User: The target is prefoldin subunit alpha from Heimdallarchaeum: MASNKPQIGQEELSKLLYSAQQLEQQAGQYQKQLEVFQSYLADMNNAEKAMKELKNISDEKNILVPIGAGNFIHASVKKTEKVISSLGAGVHAEILIDQALANIEKRKTDVNNQISQVQASYNQVIERLKEIDSFVRMIQQG

The starting design is an 86-residue minibinder: MTNEEILEALERIDREVTDENVEEQIAKLRELVLSNVFEIAGGESPNIVLDMLFQTSIFFKDQDPSIKAKIIRALIRRLSSKILSQ

Co-folded model of the target and the binder:
Amino acid sequence: MASNKPQIGQEELSKLLYSAQQLEQQAGQYQKQLEVFQSYLADMNNAEKAMKELKNISDEKNILVPIGAGNFIHASVKKTEKVISSLGAGVHAEILIDQALANIEKRKTDVNNQISQVQASYNQVIERLKEIDSFVRMIQQG
Amino acid sequence: MTNEEILEALERIDREVTDENVEEQIAKLRELVLSNVFEIAGGESPNIVLDMLFQTSIFFKDQDPSIKAKIIRALIRRLSSKILSQ
Repeated sequence: MASNKPQIGQEELSKLLYSAQQLEQQAGQYQKQLEVFQSYLADMNNAEKAMKELKNISDEKNILVPIGAGNFIHASVKKTEKVISSLGAGVHAEILIDQALANIEKRKTDVNNQISQVQASYNQVIERLKEIDSFVRMIQQG
Repeated sequence: MTNEEILEALERIDREVTDENVEEQIAKLRELVLSNVFEIAGGESPNIVLDMLFQTSIFFKDQDPSIKAKIIRALIRRLSSKILSQ
């Protein structure tokens, strides 16, 4: 029945589609943020693994150090209890490996909380986009 | 955002932060940086920017508001210096 069809004017439809375009851009930005956070978590996991390996060195360990363009040099790493760690704001300090590991765990928790917040915001944008899509399809079908 | 707009927003946070509103200003700073990670990184790895942000937050989480305000101002100076060096 024609009386059951939603009706909107050209101006209202244009505003709705513009709003959807803005939401799509926002969703893309949230997706990029999530990708950057996941890559950052991976780097922190690699640092954790390296520090745990440093703790397990009995005397010294030979490693390869990249110097660029696919070239490496040999180096040795002696057993150590400390690493030089950034404390933020441009300050570095020599701290125990166990403290550096604890700091990384706290940072991973902070990053995971940020991921949860962005994911929730992303989901809200996706739900709004679904609502707009459903409304536009309703108008076009009938 | 452009680099100039990011610098203006950083300066605004630096100017407006007080002991009373520091949590609000920290939230604004996080959002500004996370929304502009690639611009602030300027062709370098975005992890450099994330390190500045998340390393700093570990060390002020349980601090007095006045100490938090000093820490976020130091972070703003580092971010501004990074952008200006581009």

How does it sit?

Expert: Binder helix 3 lies across the target's helices, with F54 against target F37, Y40, R107, D110, V111 and Q114. Binder R30 and D51 form salt bridges with target D110 and R107, while binder F59 and R78 reach the target's L87 to G90 stretch. All structures and outcomes here are model predictions, untested by experiment.

User: What happens with binder mutations T to S at position 18, D to R at 51 and F to E at 59?

Expert: T18 has no steady contact, D51 bonds to target Y40 and R107, and F59 rests on L87. The design comes out far behind the start in the prediction, with no reliable placement. Arginine at 51 may repel target R107.

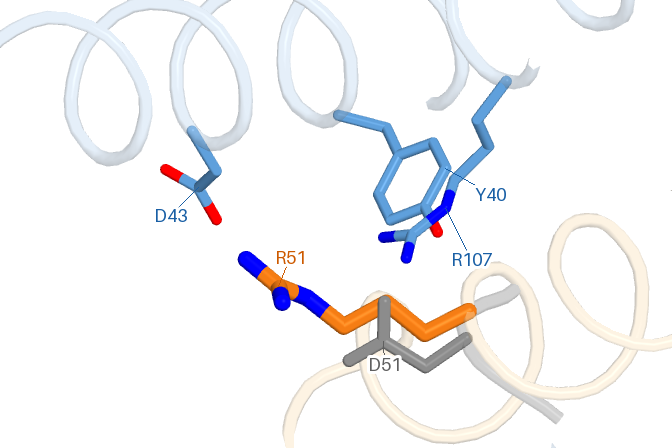
D to R at 51, overlaid on the earlier pose near target Y40, D43 and R107, with the old side chain gray, the new orange and target residues blue. Here and below, any dashes link polar atoms that lie close in one sampled model; the discussion ignores those that don't recur across predictions.

User: R to E at position 30, F to Y at 54 and F to A at 59?

Expert: R30 pairs with target D110, F54 fills the central patch, and F59 touches L87. This lands far behind, without a trustworthy pose. Glutamate may repel D110, and tyrosine's hydroxyl may fit poorly.

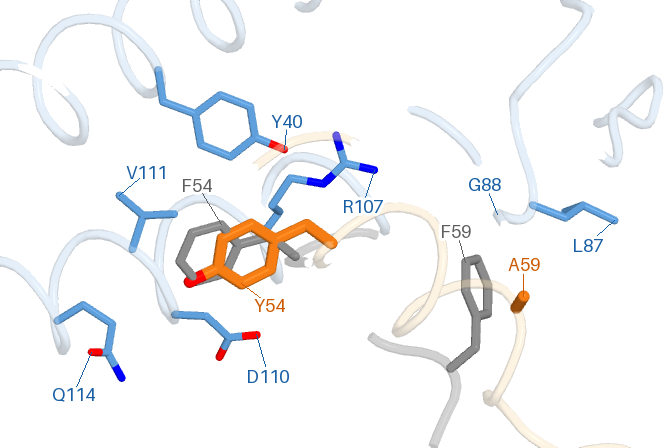
F to Y at 54 and F to A at 59, near target Y40, L87 and D110.

User: N to E at position 47, D to Y at 51 and Q to S at 55?

Expert: N47 contacts target Y40 and D43, D51 holds Y40 and R107, and Q55 meets S86 and R107. The prediction puts it far behind, its docking uncertain. Losing the salt bridge while adding an acid near D43 could explain that.

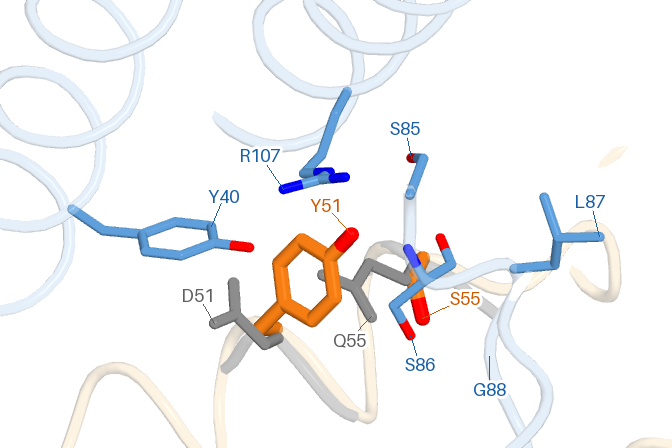
Q to S at 55 and D to Y at 51, overlaid on the earlier pose near target Y40, S86 and R107.

User: E to A at position 31, Q to S at 55 and I to V at 58?

Expert: E31 has no lasting contact, Q55 hydrogen-bonds to target S86 and touches R107, and I58 meets N103. This design comes out ahead in the prediction and becomes the incumbent, carrying all three mutations forward. S55 keeps the S86 bond, V58 contacts target K106 and R107, and binder T56 bonds to A89's backbone. Smaller side chains may let the helix settle closer.

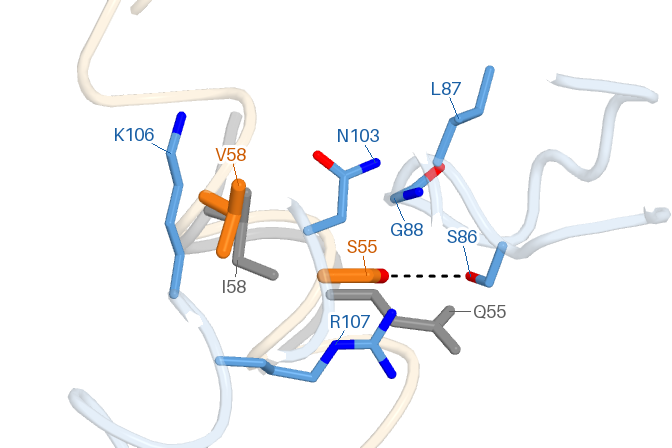
Q to S at 55 and I to V at 58, near target S86, N103, K106 and R107.

User: L to I at position 50, D to S at 51 and R to K at 78?

Expert: L50 touches target F37 and Y40, D51 holds Y40 and R107, and R78 meets A89 and G90. It falls far behind the incumbent. I50 trades F37 for V36, K78 keeps only A89, and S51 merely packs against Y40. The missing salt bridge and hydrogen bond at 51 are plausible causes.

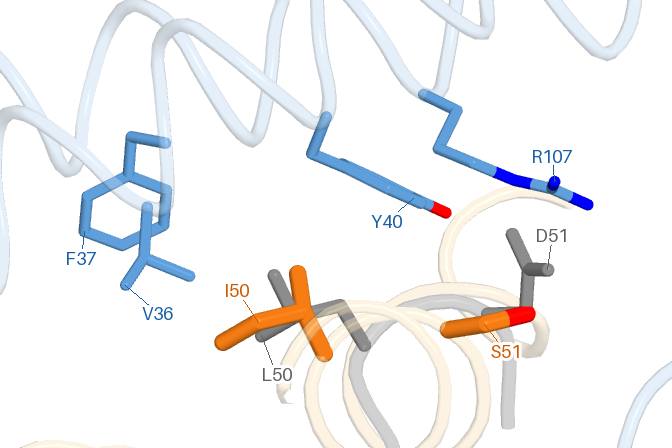
L to I at 50 and D to S at 51, near target V36, F37, Y40 and R107.

User: L to F at position 34, D to E at 51 and F to E at 54?

Expert: L34 lies against target F37 and Q114, D51 pairs with R107, and F54 occupies the center. The result is far behind, with no dependable pose. Burying a charge in place of the ring is probably costly.

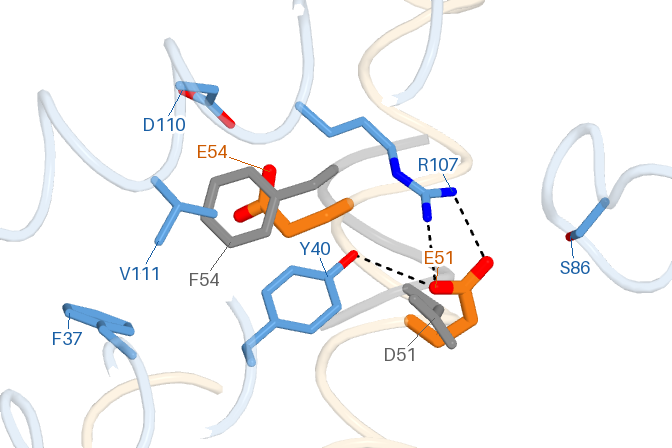
F to E at 54 and D to E at 51, near target F37, Y40, R107 and D110.

User: N to S at position 47, L to I at 50 and Q to G at 63?

Expert: N47 rests on target Y40, L50 on F37 and Y40, and Q63 has no steady partner. This comes out behind. S47 only grazes the target and I50 again swaps F37 for V36, suggesting looser packing around Y40.

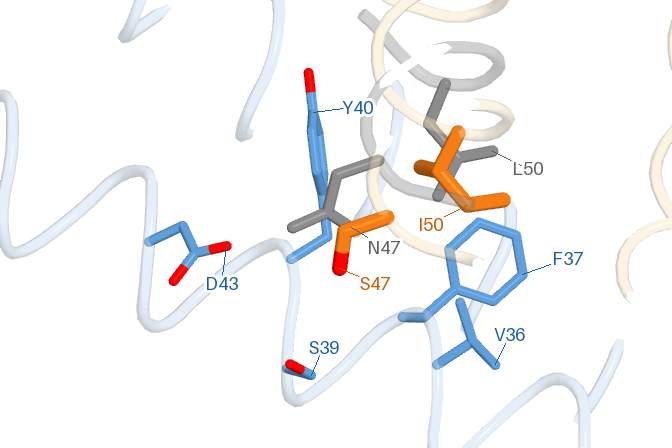
L to I at 50 and N to S at 47, near target V36, F37 and Y40.

User: F to Y at position 59, Q to K at 63 and R to E at 78?

Expert: F59 just brushes target L87, Q63 has no steady partner, and R78 meets A89 and G90. The prediction places this ahead, so all three join the incumbent. Y59 and E78 hydrogen-bond to the backbone of target L87 and A89 respectively, and binder F54's backbone bonds to R107. These gains may outweigh the bonds binder S55 and T56 lose, though no mutation is isolated.

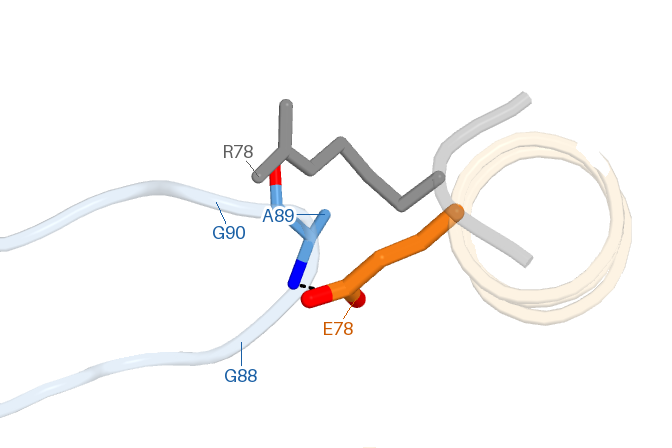
R to E at 78, near target G88, A89 and G90.

User: F to H at position 54, V to N at 58 and Y to L at 59?

Expert: F54 fills the center, V58 touches target K106, and Y59 bonds to L87. The design ends up far behind and cannot be placed reliably. Histidine and asparagine probably weaken nonpolar packing, and leucine lacks tyrosine's hydroxyl.

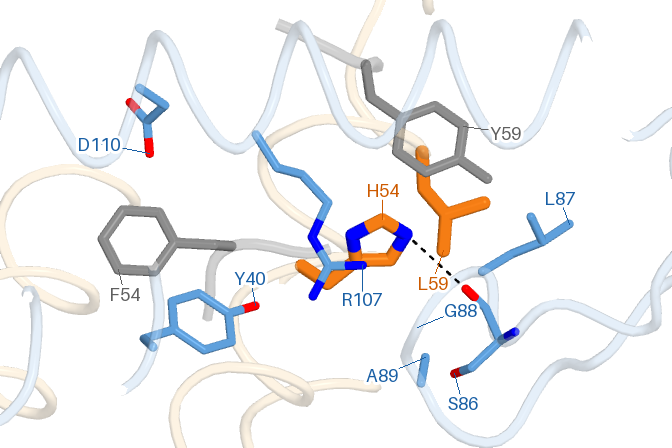
F to H at 54 and Y to L at 59, near target Y40, L87 and R107.

User: R to S at position 30, D to G at 51 and S to H at 57?

Expert: R30 and S57 both engage target D110, while D51 holds Y40 and R107. It comes out far behind. S30 loses contact, G51 skims Y40, and H57 hardly reaches D110. Giving up both salt bridges is the likely cost.

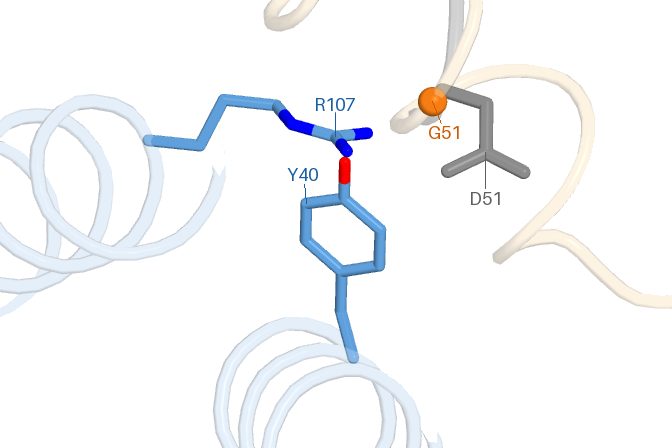
D to G at 51, near target Y40 and R107.

User: R to L at position 30, L to W at 50 and S to D at 55?

Expert: R30 pairs with target D110, L50 touches V36 and Y40, and S55 grazes L87 to A89 and R107. This trails far behind, with no credible pose. Leucine cannot form the salt bridge, and tryptophan may be too bulky.

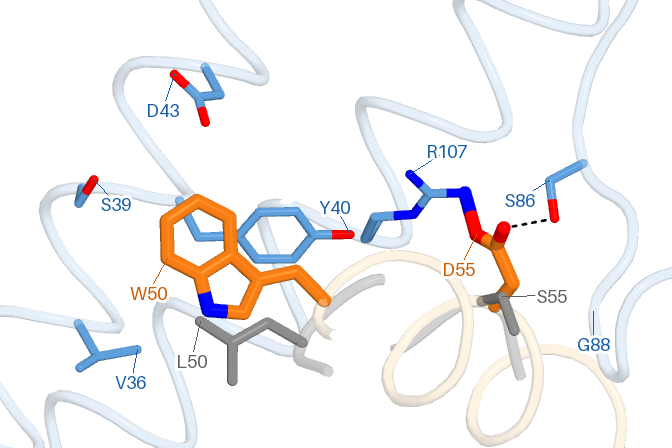
S to D at 55 and L to W at 50, near target V36, Y40 and R107.

User: S to W at position 55, V to H at 58 and E to W at 78?

Expert: S55 lightly touches the target strand, V58 meets K106, and E78 bonds to A89. The prediction leaves it far behind and its position unresolved. Three larger rings may crowd this edge.

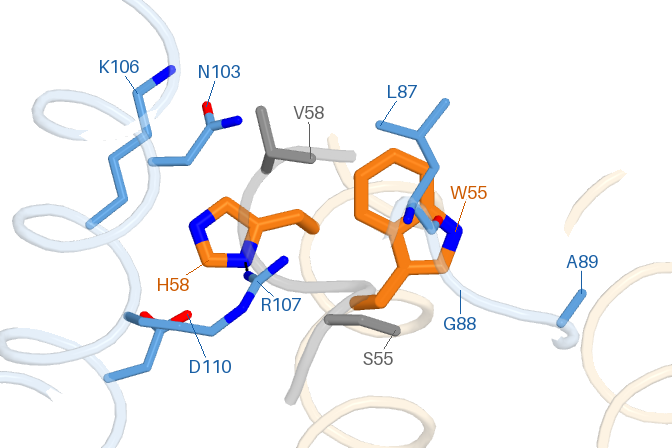
S to W at 55 and V to H at 58, near target L87, K106 and R107.

User: L to H at position 34, N to R at 47 and D to E at 51?

Expert: L34 contacts target F37 and Q114, N47 touches Y40, and D51 holds Y40 and R107. This falls far behind, with no convincing placement. Histidine may suit F37 poorly, and glutamate, though still acidic, may be too long.

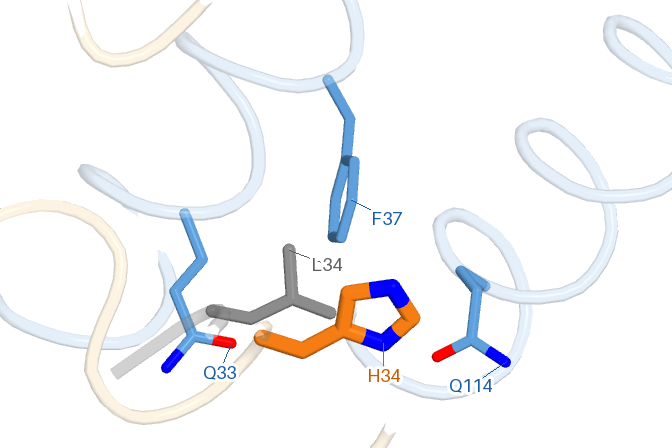
L to H at 34, near target Q33, F37 and Q114.

User: R to K at position 30, P to Y at 46 and N to W at 47?

Expert: R30 pairs with target D110, P46 touches V36, and N47 touches Y40. The design comes out far behind. All three contacts survive, and Y46 adds a bond to target S39, so local contacts do not explain it. Binder F54 and Y59 lose their hydrogen bonds, perhaps through a shifted helix.

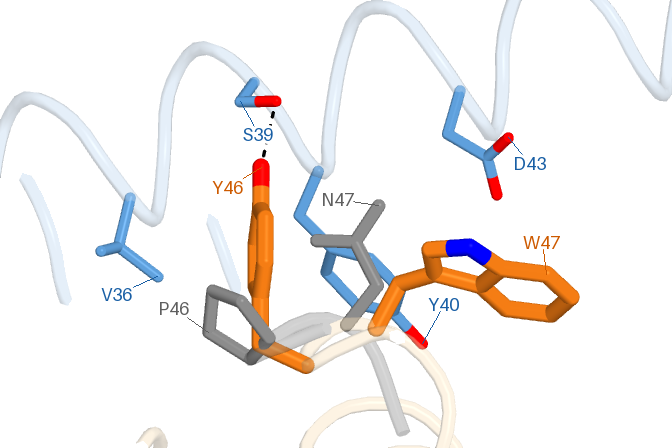
N to W at 47 and P to Y at 46, near target V36, S39 and Y40.

User: R to N at position 30, L to K at 34 and F to P at 54?

Expert: R30 pairs with target D110, while L34 and F54 share F37 and Q114. It lands far behind, lacking a reliable pose. Proline probably distorts the helix besides removing the central ring.

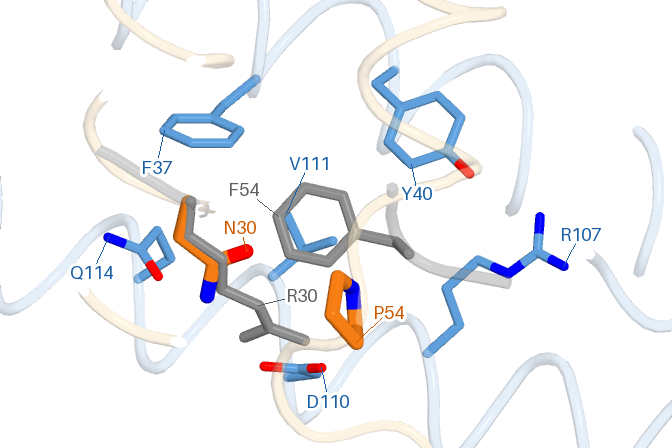
F to P at 54 and R to N at 30, overlaid on the earlier pose near target F37, Y40 and D110.

User: L to M at position 34, F to V at 38 and S to R at 55?

Expert: L34 meets target F37 and Q114, F38 covers V36, and S55 grazes the strand and R107. In the prediction this is far behind. M34 keeps its contacts, but V38 loses V36, and R55 bonds to S86's backbone while sitting near target R107. Repulsion and lost packing may both contribute.

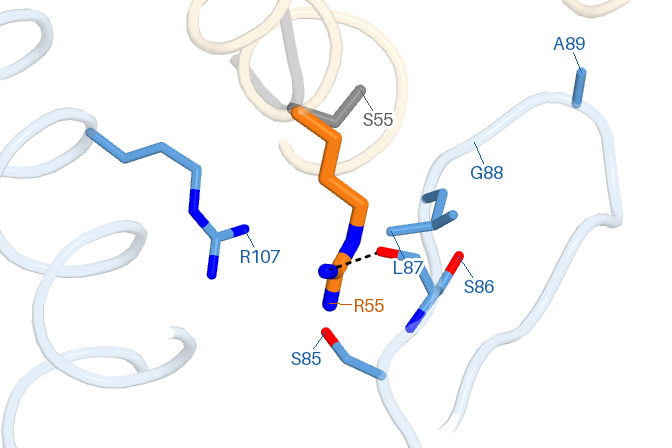
S to R at 55, near target S86, L87 and R107.

User: Which design is best overall?

Expert: The incumbent, with A31, S55, V58, Y59, K63 and E78, comes out far ahead of the start, with a confidently predicted interface: MTNEEILEALERIDREVTDENVEEQIAKLRALVLSNVFEIAGGESPNIVLDMLFSTSVYFKDKDPSIKAKIIRALIRELSSKILSQ

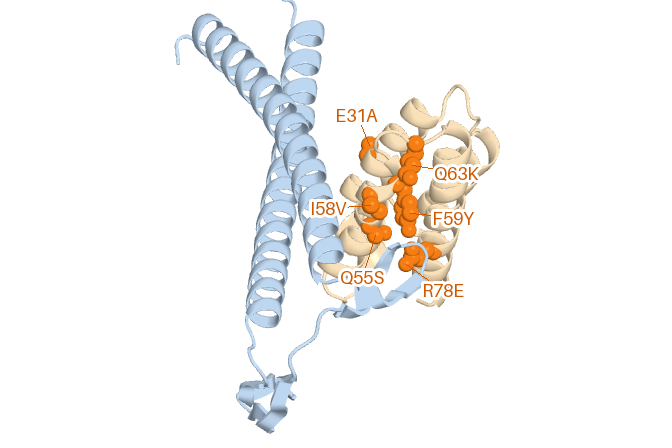
The final complex, with the target pale blue, the binder pale orange and side chains differing from the start as orange spheres.

User: What does this target want from a binder?

Expert: Mutations come in groups, so individual preferences are inferred. The predictions favor binder F54 at the center, with nonpolar L34, F38 and L50 covering target V36, F37 and Y40. They favor a short acid at 51 for target Y40 and R107, and R30 and S57 for target D110. At the edge, they favor small residues at 55 and 58, with Y59 and E78 bonding to the target backbone at L87 and A89. They disfavor replacing F54 or D51, even conservatively, adding bulk at 46, 47, 50, 55 or 58, and placing like charges beside target R107 or D110.